Interviewer: The starting design is a nanobody against an HTH hxlR-type domain-containing protein.

The target is: MATPHFHIPQAARDVYSASCPCRLVLDLLADKWSALALGALEAGPVRFGAIKTRLDGISPKVLTAVLRRLEKNELITRTIYPAVPLHVEYELTDLGRDACVPLGSLLSWVEDNVERFPDLP

The starting binder is: QLQLVESGGGLVQAGGSLRLSCTASGSIYDAGWFRQGPGKEREFVAVIDDSGSFPYYVDSVKGRFTISRDNAKNTLYLQMNSLKSEDTAVYYCAATDADDLNQFYWGKGTRVTVSS

Predicted complex (target, then binder):
């Protein structure tokens, strides 16, 4: 299902229902690179290369796909600065900033609790 | 690697018009036009987003130049009207590869000469 632009009544929102579009939002935000990319933008606008450096291990192609997906879903915006050479900065939207609150809690919990998972692959 | 080829430059009298084209070897995302006049540094002229709906121009060309794109043809355009001698320059297109936003690629340029 494509990302829809529609209004959902409050009573119809149920993440445990297979028909709720909220699962598409969960799928988007539960991607580790998407969550990390949003976190990297929390302090302000950042260039592609700086995001890539902070997201240690990501390839340029994967980061490109992540950023295009976040932009398509209006979690971030691109600003093109008319300079020579052109440069682009990425910035959270208000929606992206709102999403960073629960994601930041998750990331902090993971950092604080990683040693409780000794058998990870 | 993305290849960009400009065309449409030439000699034109002041007040005249030219249309520049830039054909890319693949899909492009952000794209724009730049120019370098005699003895000057390369300067920004116009940029347009991937949808083609949100152009932005340097003040000196607003109302005279129109940037556009045809994504089916991987082609960027610059319609230049009411040309002035100050518009004499080598015009370059620049774009990012739609599949790799890491850097911008440049064309080799097309010369525009506006005679008074």

How does it sit?

Designer: It has no reliably predicted placement on the target. All structures and binding changes here come from a model's assessment of each interface, not from measurement. Numbering runs sequentially along each chain, not by an antibody scheme.

Interviewer: The first mutant changes the binder's N to S at position 102, with no settled contacts to go on. Good or bad for predicted binding?

Designer: Good. The binder now takes a definite pose, with S102 against target F48. The smaller side chain probably fits more easily beside that ring. This becomes the best design so far.

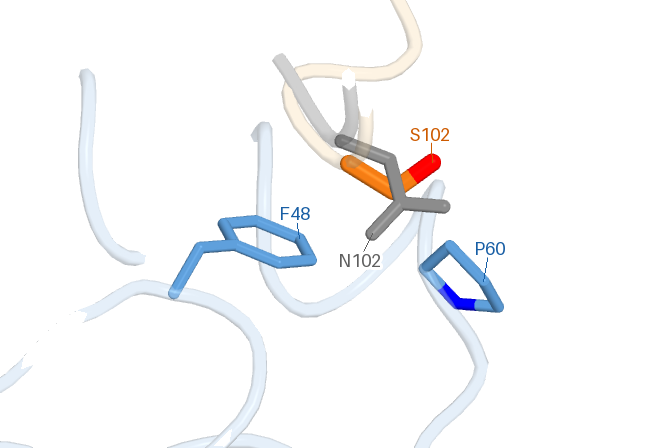
N to S at binder position 102 near target F48 and P60, with the old side chain gray, the new one orange and target residues blue. Throughout, dashed lines are the polar contacts of just the one model drawn; the text goes by what most predictions agree on, which may be fewer bonds.

Interviewer: Next come D to T at position 100, L to I at 101 and S to K at 102. D100 grazes target P60 and T64, L101 contacts target F48 and T64, and S102 also meets F48. Say whether the combination is expected to hurt or help.

Designer: It hurts badly, leaving no dependable pose, and is dropped. The packing around target F48 may be disrupted, but no single substitution can take the blame.

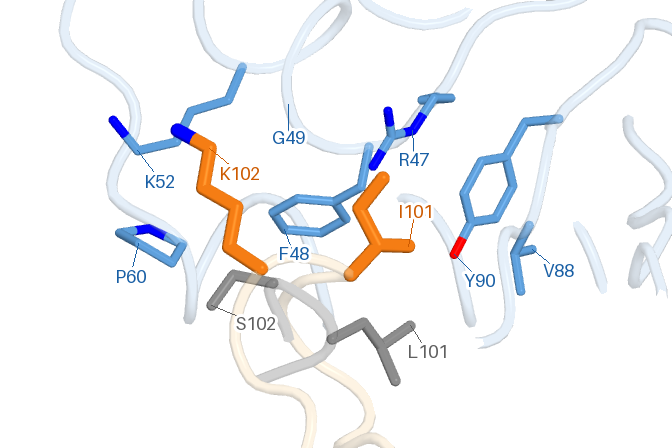
L to I at 101 and S to K at 102, laid onto the earlier pose near target F48, P60 and Y90.

Interviewer: Binder Y29 lies against target R68 and R78 and hydrogen-bonds to target E71. Is Y to E at position 29 a predicted upgrade or downgrade?

Designer: A large downgrade, and the placement becomes uncertain. Glutamate might seem to suit the arginines, but it gives up the ring's packing surface and may repel target E71.

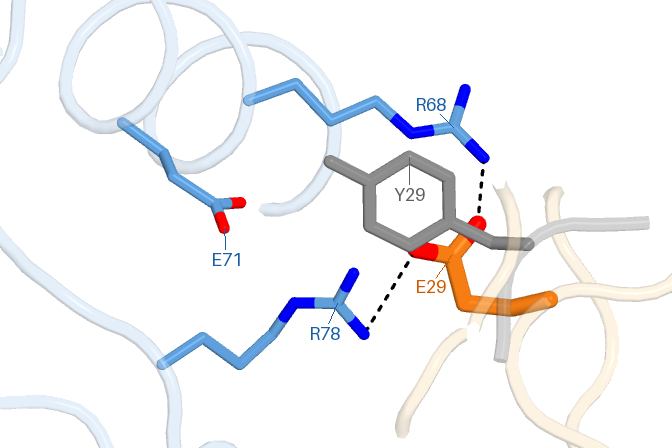
Y to E at position 29, with target R68, E71 and R78.

Interviewer: Binder D50 sits near target E71. With D to N at position 50, does the modelled binder hold on as well as before?

Designer: Yes, and even better. N50 makes no consistent target contact in this mutant, so the likely benefit is relief of repulsion between two negative charges, with little change in shape. N50 is carried forward alongside S102.

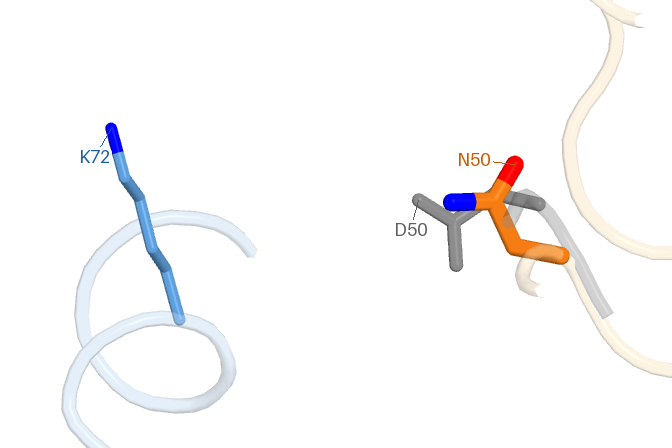
D to N at position 50, with target K72.

Interviewer: Y to F at position 29 removes the hydroxyl that bonds to target E71. Is predicted binding worse than for the best design so far?

Designer: Yes, worse. F29 still rests on target R68 and R78, and binder F44 picks up target L86, but the hydrogen bond is gone, which plausibly explains the cost. Y29 stays.

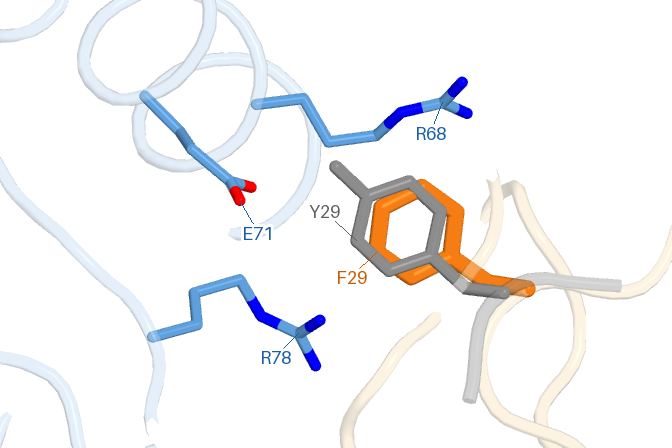
Y to F at position 29, with target R68, E71 and R78.

Interviewer: Binder D30 forms a salt bridge with target R78 and leans on target I80. Hypothetically, would D to W at position 30 make binding worse or better?

Designer: Far worse, by prediction, with no clear pose. Tryptophan cannot supply the negative charge, and its bulk may crowd the target's strand.

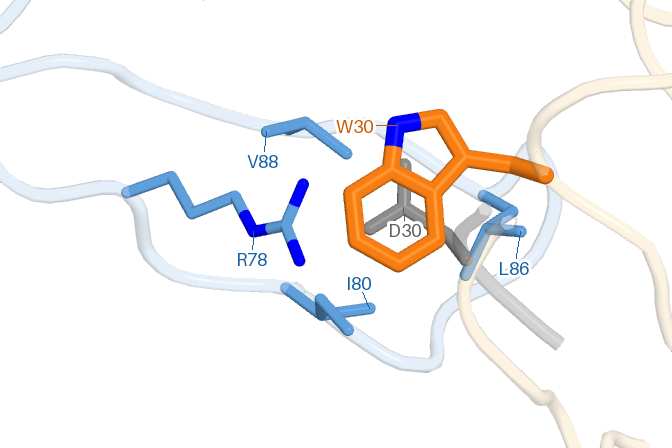
D to W at position 30, with target R78, I80, L86 and V88.

Interviewer: Now take Y to R at position 29, A to R at 98 and D to H at 99. Y29 contacts target R68, E71 and R78, the A98 backbone hydrogen-bonds to target R68, and D99 brushes target K61, T64 and R68. Good or bad?

Designer: Very bad for predicted binding, and the binder finds no settled position. Adding positive charge beside an arginine-rich patch probably causes repulsion, though the three effects cannot be separated.

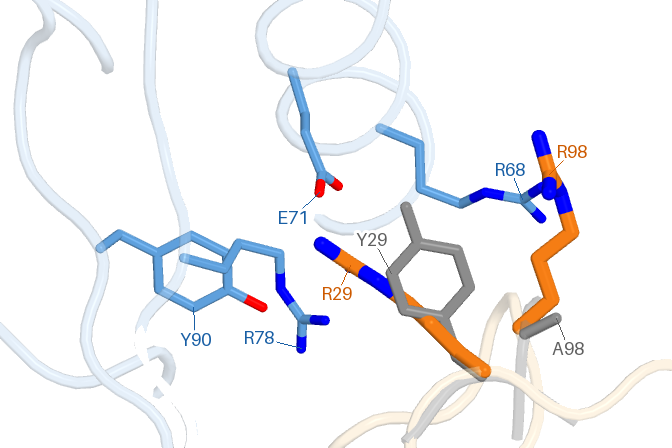
Y to R at 29 and A to R at 98, laid onto the earlier pose near target R68, E71 and R78.

Interviewer: Y to W at position 29 puts a larger aromatic where tyrosine meets target R68, E71 and R78. Does the prediction say it hurts or helps?

Designer: It hurts greatly, and no trustworthy pose remains. Being aromatic is apparently not enough; the double ring may be the wrong size or shape for the space by the arginines.

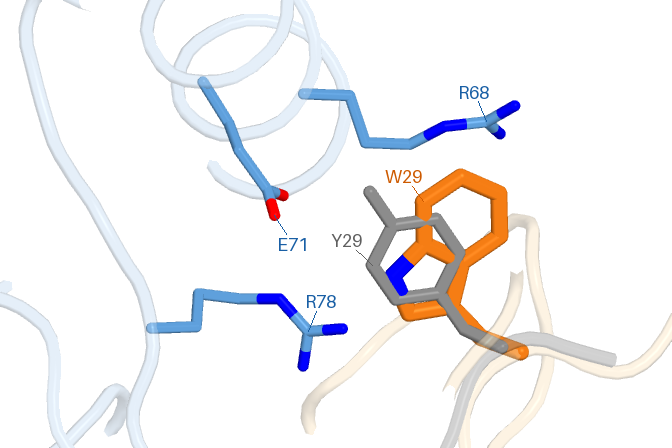
Y to W at position 29, with target R68, E71 and R78.

Interviewer: D to S at position 30 replaces target R78's salt-bridge partner with something small and polar. Upgrade or downgrade?

Designer: A steep predicted downgrade, again without a definite placement. Since small serine and bulky tryptophan both fail, the missing charge is the simplest shared explanation.

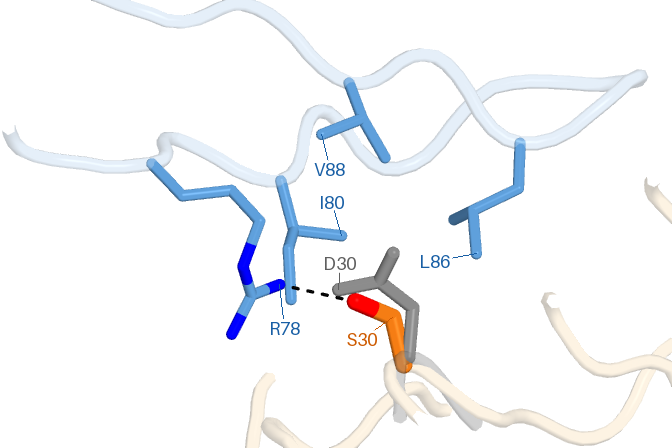
D to S at position 30, with target R78 and I80.

Interviewer: Binder L101 nestles against target F48 and T64, and its backbone hydrogen-bonds to that threonine. With L to N at position 101, is the binder expected to hold on as well?

Designer: No, much less well, and its pose becomes unreliable. Asparagine is close to leucine in size, but a polar amide is probably a poor partner for the hydrophobic ring of target F48.

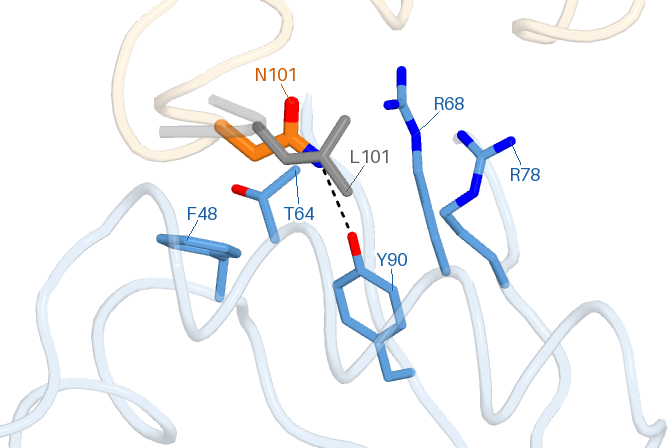
L to N at position 101, with target F48, T64 and Y90.

Interviewer: Binder S102 also touches target F48. Is S to D at position 102 worse than the best design so far?

Designer: Yes, predicted binding is far worse. D102 still touches that ring, so the contacts alone don't explain it. Holding a charge against a nonpolar surface may be costly.

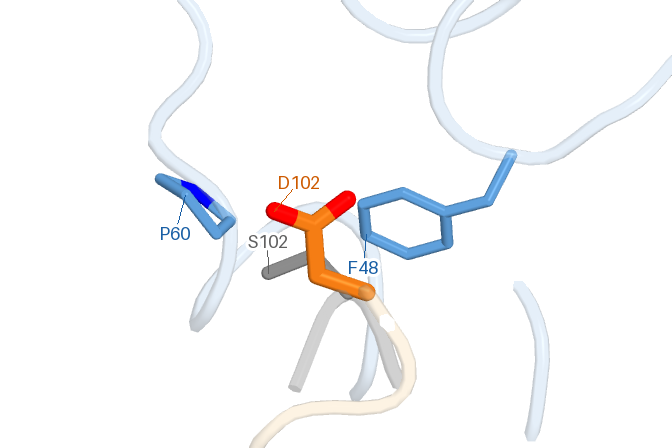
S to D at position 102, with target F48 and P60.

Interviewer: Binder F104 rests on the target's loop at P85 and L86. Would F to L at position 104 make modelled binding worse or better?

Designer: Neither, to any real degree. Leucine keeps both contacts, suggesting that hydrophobic surface matters more here than aromaticity. With no clear gain, F104 stays.

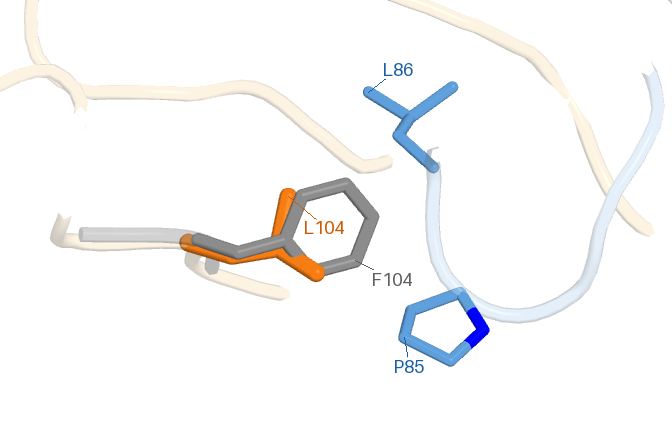
F to L at position 104, with target P85 and L86.

Interviewer: This mutant combines Y to F at position 29, V to L at 47 and P to T at 55. Y29 meets target R68, E71 and R78, V47 meets target I80 and L86, and P55 has no regular partner. Good or bad for predicted binding?

Designer: Good, and all three are carried forward. F29 keeps the arginines but loses the hydrogen bond, L47 additionally reaches target P82, and T55 makes no lasting contact. Binder R42, F44 and F104 gain contacts with target V84, L86 and V88, respectively. Since F29 alone is unfavorable, one or both companions probably compensate, perhaps through fuller packing on the loop.

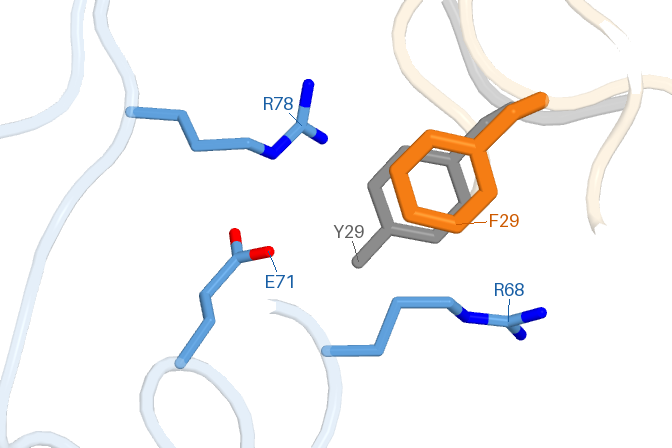
Y to F at position 29 in the combined mutant, with target R68, E71 and R78.

Interviewer: L to V at position 101 shortens the side chain lying on target F48 and T64. Say whether that hurts or helps.

Designer: It hurts predicted binding severely. V101 keeps those contacts and the backbone hydrogen bond, but binder R42 loses target V84 and binder F104 loses target V88. The shorter side chain may shift how the whole binder sits.

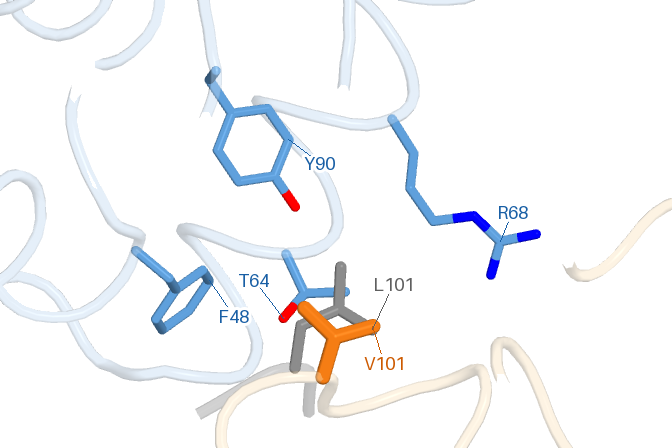
L to V at position 101, with target F48, T64, R68 and Y90.

Interviewer: What about S to R at position 102, where serine sits against target F48: an upgrade or a downgrade?

Designer: A major downgrade in the prediction, even though R102 touches both target F48 and P60. Extra contact need not help. Taken with asparagine and aspartate, this suggests the position favors something small and uncharged.

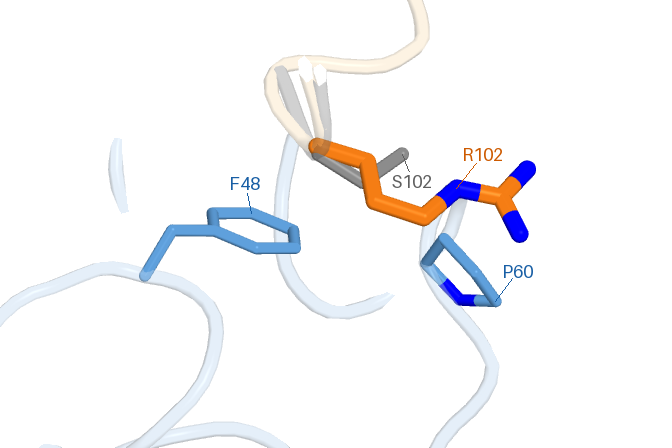
S to R at position 102, with target F48 and P60.

Interviewer: Binder T96 has no persistent contact with the target. After T to Q at position 96, does the binder still hold on as well?

Designer: Yes, and it is predicted to hold better, so Q96 is kept. The longer side chain only skims target V88, which is too little to explain the gain with confidence.

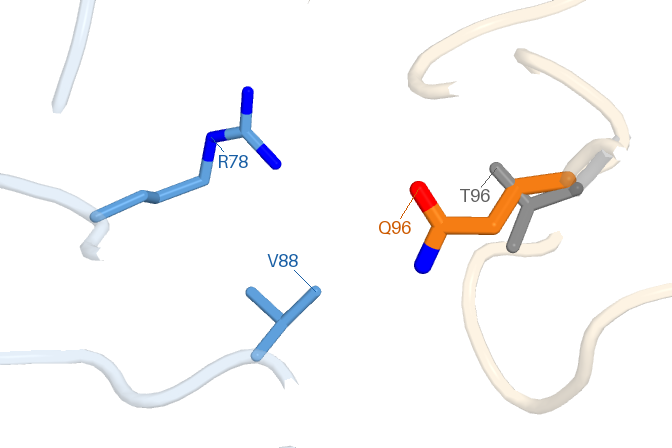
T to Q at position 96, with target R78 and V88.

Interviewer: In this background, binder D30 still pairs with target R78 and touches target I80. Is D to W at position 30 worse than the best design so far?

Designer: Yes, computed binding is far worse, with no convincing pose. The intervening substitutions apparently cannot make up for the lost salt bridge, so D30 stays.

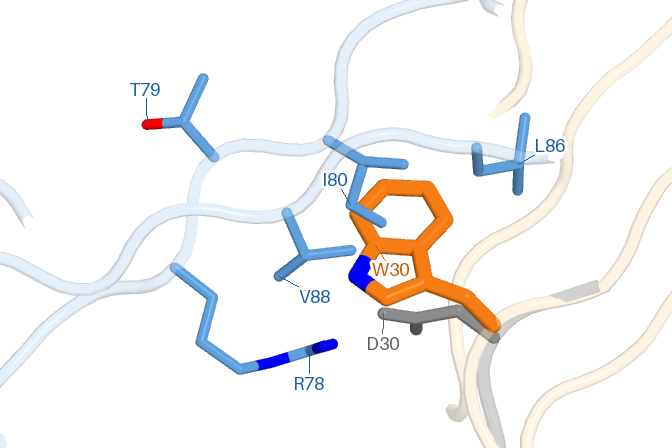
D to W at position 30, laid onto the earlier pose near target R78, I80 and L86.

Interviewer: Which design comes out best overall?

Designer: The one with Y to F at position 29, V to L at 47, D to N at 50, P to T at 55, T to Q at 96 and N to S at 102. It has a confidently modelled interface and is predicted to bind far better than the start.

Its sequence is: QLQLVESGGGLVQAGGSLRLSCTASGSIFDAGWFRQGPGKEREFVALIDNSGSFTYYVDSVKGRFTISRDNAKNTLYLQMNSLKSEDTAVYYCAAQDADDLSQFYWGKGTRVTVSS

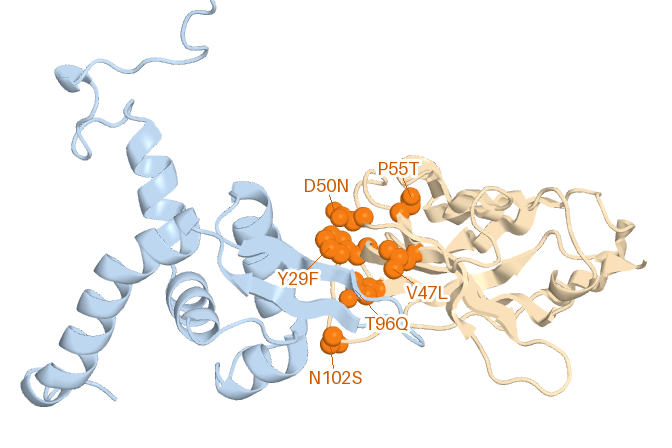
The whole final complex, with the target pale blue, the binder pale orange and side chains that differ from the start as orange spheres.

Interviewer: So what does this target want from a binder?

Designer: The predictions favor covering three patches. At the target's arginines, they favor binder D30 for a salt bridge to target R78, a single aromatic ring at 29, and a backbone hydrogen bond from A98 to target R68. Neutral N50 is preferred to aspartate, and in the final design it hydrogen-bonds to target R78.

At target F48 and T64, they favor leucine's hydrophobic reach at binder position 101, beside a small, uncharged serine at 102.

Along the target's strands and loop from I80 to V88, they favor broad, mostly hydrophobic packing from binder F34, R42, F44, L47, Y56, F104 and W106, with leucine about as good at 104. Glutamine is favored at 96, for less clear reasons.

They argue against losing the acid at 30, putting glutamate or tryptophan at 29, making 101 shorter or polar, and placing either charge at 102.